Q: The target is the RamA protein of Enterobacterales, with this sequence: MKKEIIDDLITWINSDLTRPLKIKDVARKAGYSKWHLQRVFYNITNQKLGNYIRERRLAQAANDLKCTDDRIIDISMKYGYDSQQSFSRVFVRRYQITPLSYRRMGRTANNQCINAHNV

The starting binder is this nanobody: QVQLVESGGGVVQPGRSLRLSCAASGFNINYATMGWYRQAPGKQRELVASIYDVAGITYYADSVKGRFTISRDNSKNTMYLQMNSLKPEDTAVYYCAKKTPGFGSSRSYVWGQGTQVTVSS

Structure prediction before any mutation:
């Protein structure tokens, strides 16, 4: 029961990572209070919901860097960052290299590009 | 087109092992919520194991914990179910599934064709 609802939410979140995904709005979609949703999500996934969303957006941005020629500023704005500078800071903290370096190196290491929009 | 093709089923003796494979096409398995389900004759299809997105978080039904392991290989876009210490009650058609968007009554999946596992007593 609770697991199926969380599975539904995860799939909904991943169906469009570019939409504004505030925890309040996600909780309303699930029929839970914000606090109840976060507790249930953590118990099932061992991750905080907000961290999960941020990591998924960042992973999709990394995929876009490998798989498109979109400008880095456009990718950053697509996933809700205020600026390319804030995106780059978060990206370097997570991946230990700049978005530009990731684009260059990631393409030689992995050539598979699949549209995650239809997940 | 999204397609899922299972393989690896068969007839085995109790206590033995099988490895099921689910080859995926049309999407990146690493970003999907995937699962193995099974359906025994006269019973409803039940979840056996699932694996979430890039984080690789796994979930197992109580009846298979410690015996079954779900995994995936991104280079082959393939999900696996390693089934150890098989019991006669594990006899079922096993299906792989990709969760698609939908809540409650609108909940939906893409299913493979199924592969028969028979554990003879």
């Amino acid at each position: 029961m609770k697991k199926e609802i969380i599975d539904d939410l995860i799939t909904w979140i991943n169906s469009d990572l570019t939409r504004p995904l505030k925890i309040k709005d996600v909780a309303r979609k699930a029929g839970y209070s914000k606090w109840h949703l976060q507790r249930v999500f953590y118990n099932i996934t061992n991750q905080k919901l907000g961290n999960y969303i941020r990591e998924r957006r960042l992973a999709q941005a990394a995929n876009d860097l490998k798989c498109t020629d979109d400008r880095i500023i456009d990718i950053s704005m697509k996933y809700g960052y205020d600026s390319q500078q804030s995106f780059s800071r978060v990206f370097v903290r997570r991946y230990q290299i700049t978005p530009l370096s990731y684009r260059r190196m990631g393409r030689t290491a992995n050539n598979q590009c699949i549209n995650a929009h239809n997940v | 087109q999204v397609q899922l093709v299972e393989s690896g089923g068969g007839v085995v003796q109790p206590g033995r092992s099988l490895r099921l494979s689910c080859a995926a096409s049309g999407f990146n398995i690493n970003y999907a919520t995937m699962g193995w389900y099974r359906q025994a004759p006269g019973k409803q299809r039940e979840l056996v194991a699932s694996i979430y997105d890039v984080a690789g978080i796994t979930y197992y039904a109580d009846s298979v914990k410690g015996r079954f392991t779900i995994s995936r290989d991104n280079s082959k876009n393939t999900m696996y179910l390693q089934m150890n210490s098989l019991k006669p009650e594990d006899t079922a058609v096993y299906y792989c599934a990709k969760k698609t968007p939908g809540f409650g009554s609108s909940r939906s999946y893409v299913w493979g064709q199924g592969t028969q596992v028979t554990v003879s007593s």

Where do they meet?

A: Mostly along RamA's N-terminal helix. Numbering each chain sequentially, with no antibody scheme, the binder's CDR3 lies against target E4, D8, T11 and W12. CDR2 reaches from target K3 and D7 to Y52 and R56, and CDR1 touches the target's C-terminal tail. All structures and binding outcomes here are predicted rather than measured.

Q: What does K98D do in the binder's CDR3?

A: It is a predicted loss. The lysine rests against target V119, and with a short, acidic aspartate there, the binder cannot be placed reliably. Either length or charge could matter.

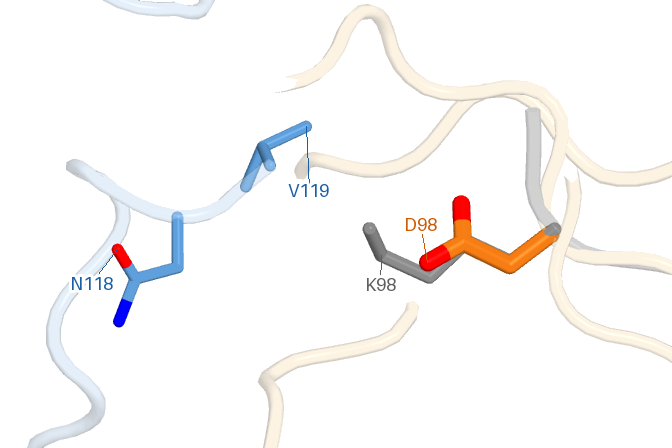
K98D near target N118 and V119, with the mutant laid onto the earlier pose (old side chain gray, new one orange, target residues blue). Throughout, dashed lines are the polar contacts of just the one model drawn; the text goes by what most predictions agree on, which may be fewer bonds.

Q: And G26P, in CDR1?

A: That is predicted to be harmless, with no real gain. Glycine only grazes target I114, and proline grazes I114 and N115, so this edge position seems tolerant. A few contacts shift elsewhere, and the starting design remains the running best.

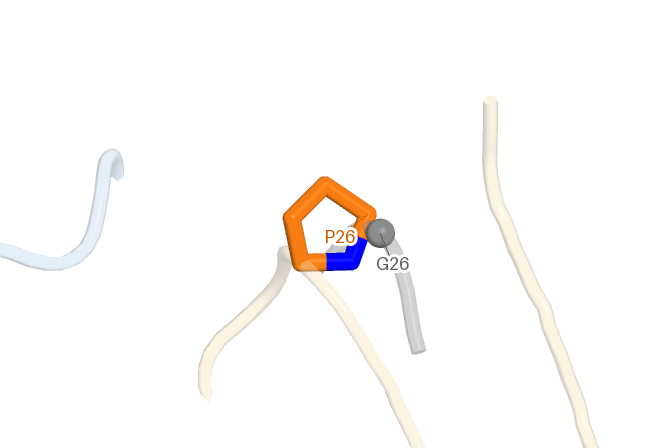
G26P, with no target residue close enough to be drawn.

Q: How does P101Q in CDR3 fare?

A: This mutant is a poorer predicted binder. Proline lies against target T11, while glutamine leaves the binding mode uncertain. The rigid ring may help shape the loop.

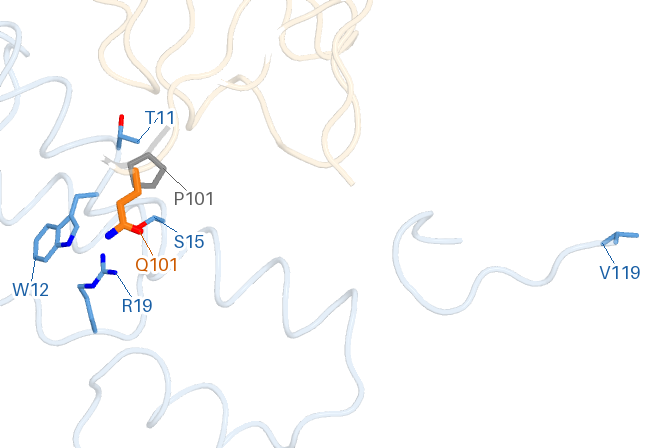
P101Q with target T11, W12, S15, R19 and V119.

Q: What about Y31F in CDR1?

A: It is a predicted gain, and becomes the running best. Tyrosine contacts target R56 and A116, whereas phenylalanine meets target N63. Dropping the hydroxyl may let the ring settle in a more suitable spot.

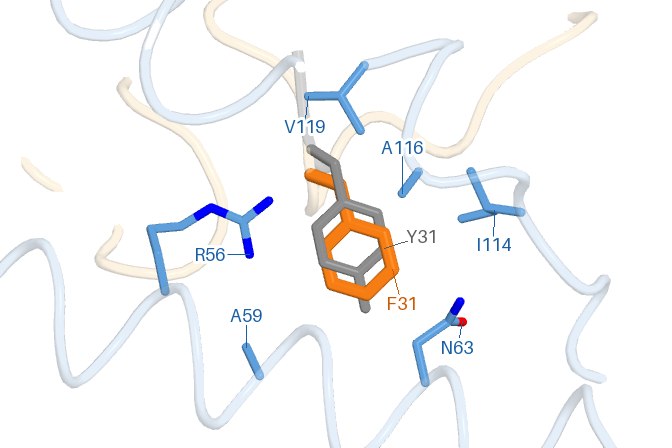
Y31F among target R56, A59, N63, I114, A116 and V119.

Q: What happens with K99L in CDR3?

A: It is predicted to destabilize the complex. The lysine touches target T11 and forms a salt bridge with target D8. Leucine cannot pair with an acid, which may be why no dependable pose emerges.

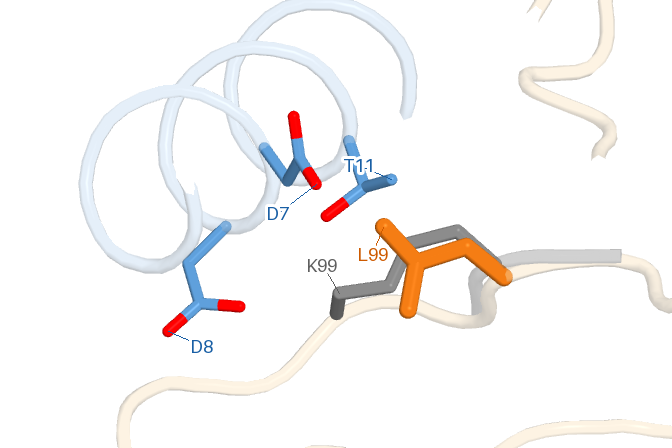
K99L beside target D7, D8 and T11.

Q: And T100E, next door?

A: That is computed to be favorable, and joins Y31F in the running best. Both side chains merely brush target T11, so the benefit may be indirect. Binder K99 gains contact with target D7 and a hydrogen bond to T11, and binder I57 reaches target Y52, although binder P101 leaves T11.

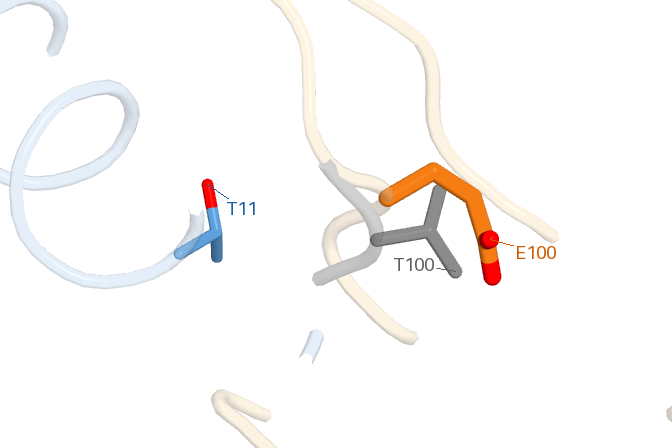
T100E beside target T11.

Q: What does F103Y do in CDR3?

A: It brings a large predicted loss. The phenylalanine nestles among target D8, L9, W12 and K29, and the tyrosine mutant has no reliable placement. The only addition is a hydroxyl, suggesting that this partly greasy niche lacks either room or a partner for a polar tip.

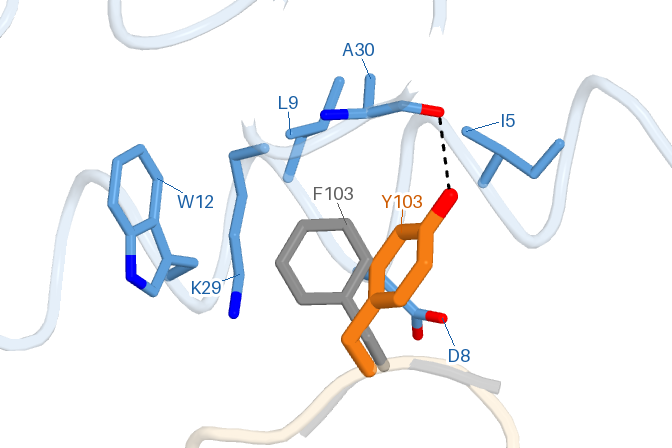
F103Y among target I5, D8, L9, W12, K29 and A30.

Q: How about K99N in the binder?

A: It is predicted to be very harmful. Lysine contacts target D7, bridges to D8 and hydrogen-bonds to T11, while asparagine keeps only a touch on T11. It probably lacks both the reach and the charge for this acidic patch. Binder framework residues L47 and Y59 also lose contact with target K3 and I44, respectively.

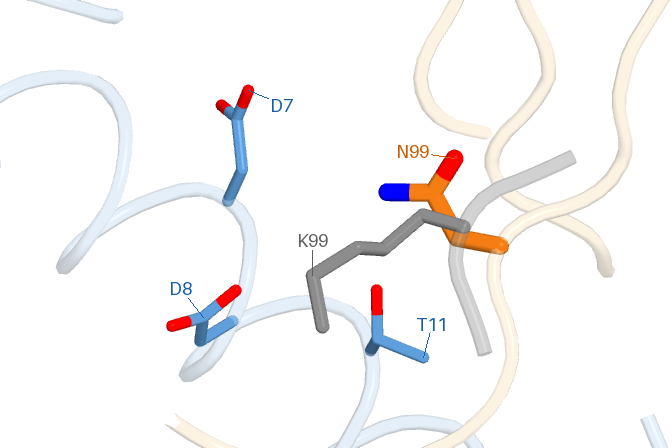
K99N beside target D7, D8 and T11.

Q: What does D53V do in CDR2?

A: It is computed to be unfavorable. Aspartate hydrogen-bonds to target N14 and Y52 and lies against R56. Valine touches N14 and R56, but its hydrocarbon side chain cannot make those bonds, a likely cause of the loss. Binder K99 also loses its hydrogen bond to target T11.

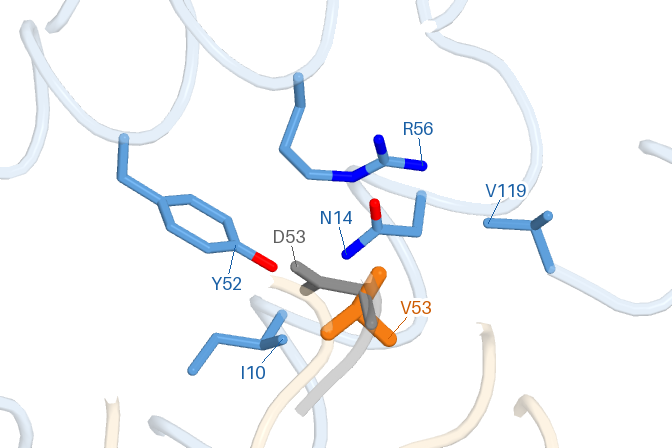
D53V with target I10, N14, Y52, R56 and V119.

Q: And A55T, in the same loop?

A: This mutation is predicted to stabilize the complex, and is carried forward with Y31F and T100E. Alanine hardly reaches target Q47, while the larger threonine sits against target Y52 and R56. That packing seems to outweigh the contacts that binder N28 and F31 lose with target I114 and N63.

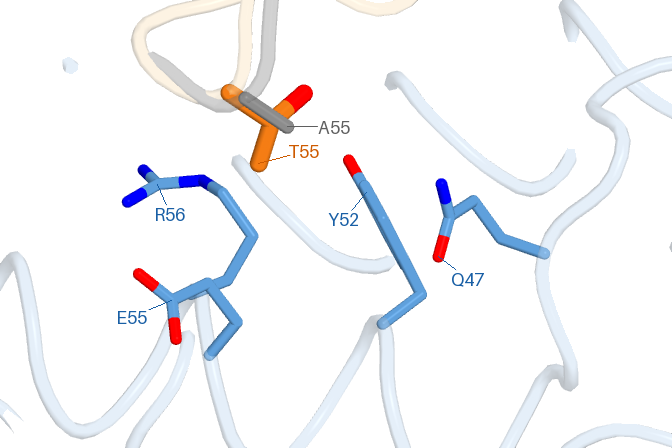
A55T with target Q47, Y52, E55 and R56.

Q: What comes of G102T in CDR3?

A: A far poorer predicted binder. Glycine skims target D8 and T11. Threonine makes a backbone hydrogen bond to D8, but the whole binder docks differently. The original fit may need glycine's small size or backbone freedom.

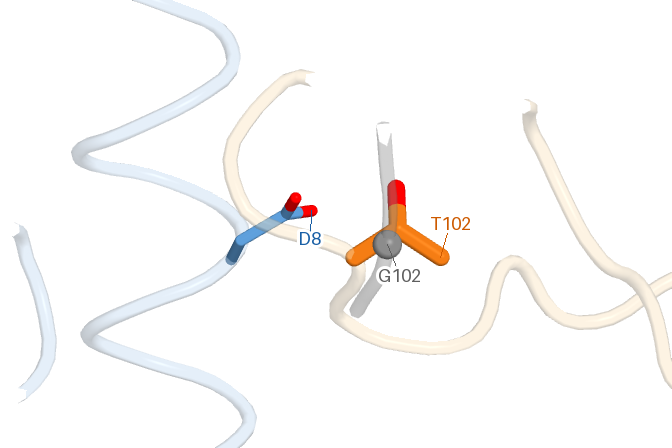
G102T near target D8, with the old binder laid onto the new pose.

Q: What about D53Y in CDR2?

A: It is predicted to destabilize the complex severely. In the running best, the aspartate has a salt bridge with target R56 as well as its hydrogen bonds to N14 and Y52. Bulky, uncharged tyrosine presumably cannot reproduce that arrangement, and the mutant finds no convincing pose.

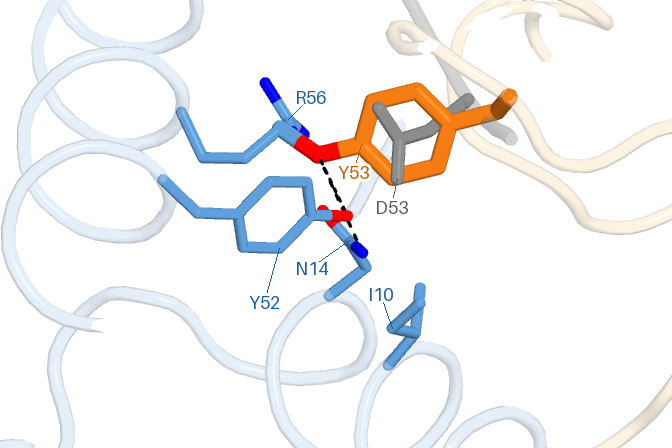
D53Y with target I10, N14, Y52 and R56.

Q: How does K99S in CDR3 compare?

A: The predicted loss is large, and the docking becomes uncertain. Lysine spans target D7, D8 and T11. Serine, like leucine and asparagine, cannot form the salt bridge to D8, which points to a need for positive charge.

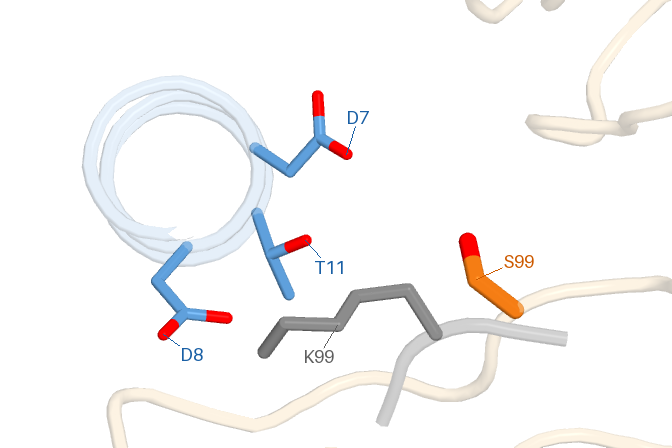
K99S beside target D7, D8 and T11.

Q: And I57E in CDR2?

A: It is computed to be strongly unfavorable. Isoleucine fits against target T45, Q47 and Y52, and with glutamate there is no trustworthy pose. A carboxylate is costly to take out of water and probably suits this surface poorly.

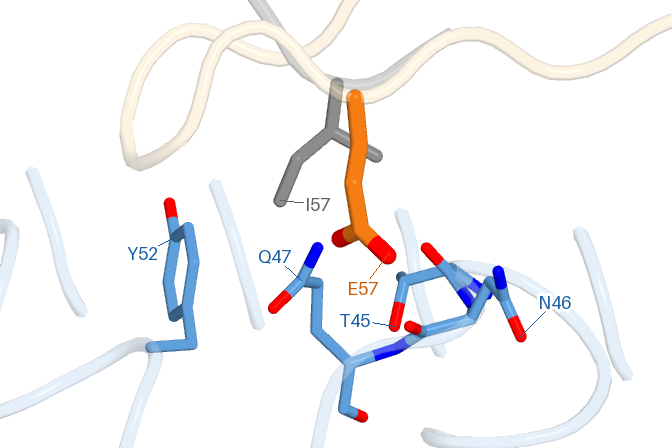
I57E near target T45, N46, Q47 and Y52, with the mutant laid onto the earlier pose.

Q: What about I57L at the same position?

A: That too is predicted to be very harmful. Leucine keeps target Q47 and Y52 but loses T45. The two side chains are isomers, so the position of the branch appears to matter, beyond simply being hydrophobic.

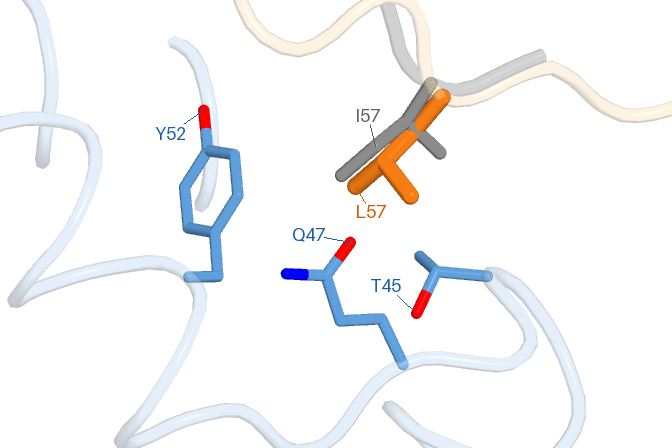
I57L with target T45, Q47 and Y52.

Q: What does D53T do in the binder?

A: It makes a much poorer predicted binder, with no clear placement. Threonine can hydrogen-bond, but apparently cannot replace a carboxylate that engages target N14, Y52 and R56 together. Valine, tyrosine and threonine all remove the negative charge.

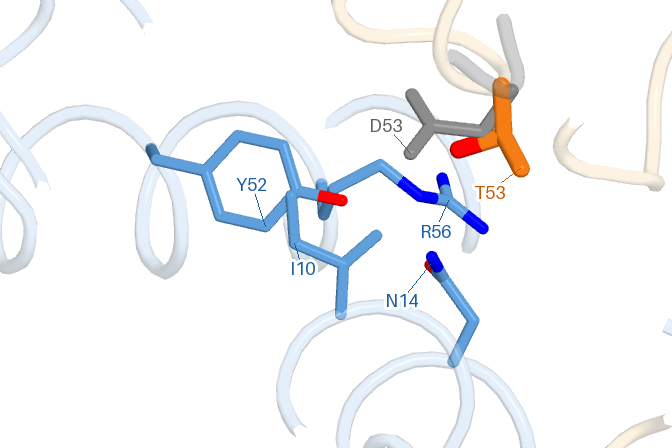
D53T near target I10, N14, Y52 and R56, with the mutant laid onto the earlier pose.

Q: And F103R in CDR3?

A: It is a large predicted loss, and leaves the binding mode unresolved. Arginine could in principle pair with target D8, but it gives up the ring that lies against target L9, W12 and K29. Together with the tyrosine result, this suggests a preference for a nonpolar ring.

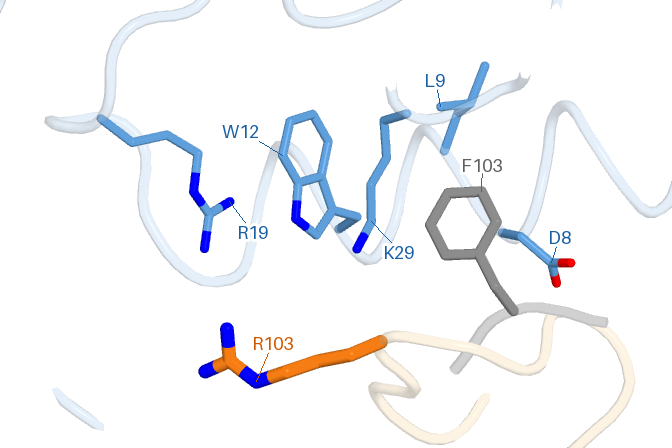
F103R near target D8, L9, W12, R19 and K29, with the mutant laid onto the earlier pose.

Q: How does T55L in CDR2 fare?

A: It is predicted to be neutral, so the running best keeps threonine. Leucine retains target Y52 and R56 and adds E55, while binder T33 and P101 pick up target T11 and S15. However, binder D53 loses its hydrogen bond to target N14 and its salt bridge with R56. The extra packing and the lost polar bonds may cancel.

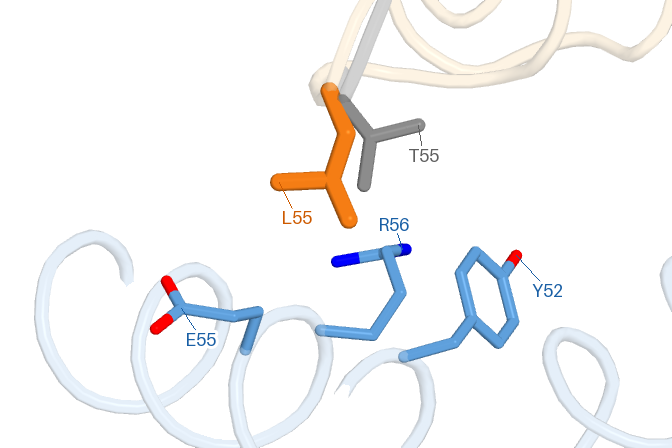
T55L with target Y52, E55 and R56.

Q: Which design is best overall?

A: The one carrying Y31F, A55T and T100E. It is a far better predicted binder than the start, though its interface is modelled with only moderate confidence. Its sequence is: QVQLVESGGGVVQPGRSLRLSCAASGFNINFATMGWYRQAPGKQRELVASIYDVTGITYYADSVKGRFTISRDNSKNTMYLQMNSLKPEDTAVYYCAKKEPGFGSSRSYVWGQGTQVTVSS

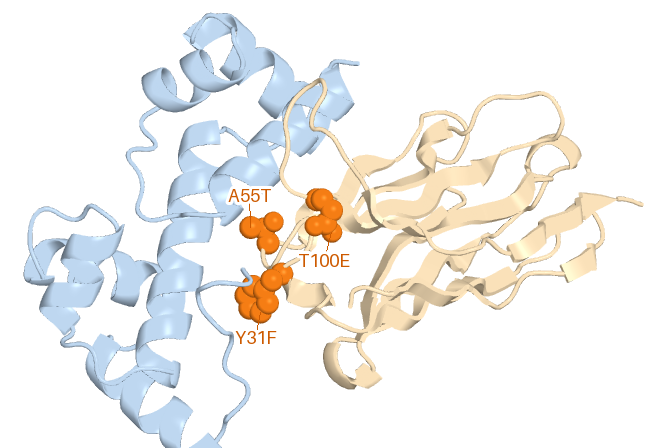
The final complex, with the target pale blue, the binder pale orange and the side chains that differ from the start as orange spheres.

Q: So what does this target want from a binder?

A: The predictions favor matched charges beside closely fitted nonpolar side chains, mainly in CDR3 and CDR2. In CDR3, they favor a long, positive lysine at 99 facing target D8, and phenylalanine at 103 against target L9 and W12. Proline at 101, glycine at 102 and lysine at 98 each do better than their one alternative, and glutamate at 100 is predicted to help despite little direct contact.

In CDR2, they favor aspartate at 53 for target N14, Y52 and R56, isoleucine at 57 for target T45, Q47 and Y52, and something larger than alanine at 55, where threonine and leucine do about equally well. In CDR1, phenylalanine is preferred to tyrosine at 31. Binder S50, Y52 and R107 also make polar contacts with the target's N-terminal helix, but no mutant tests their importance.

The predictions argue against removing the charge at binder 53 or 99, adding polarity at 103, changing the shape or charge at 57, or putting a branched side chain at 102. Even substitutions that look conservative, such as F103Y and I57L, can carry a large predicted cost where the fit is close.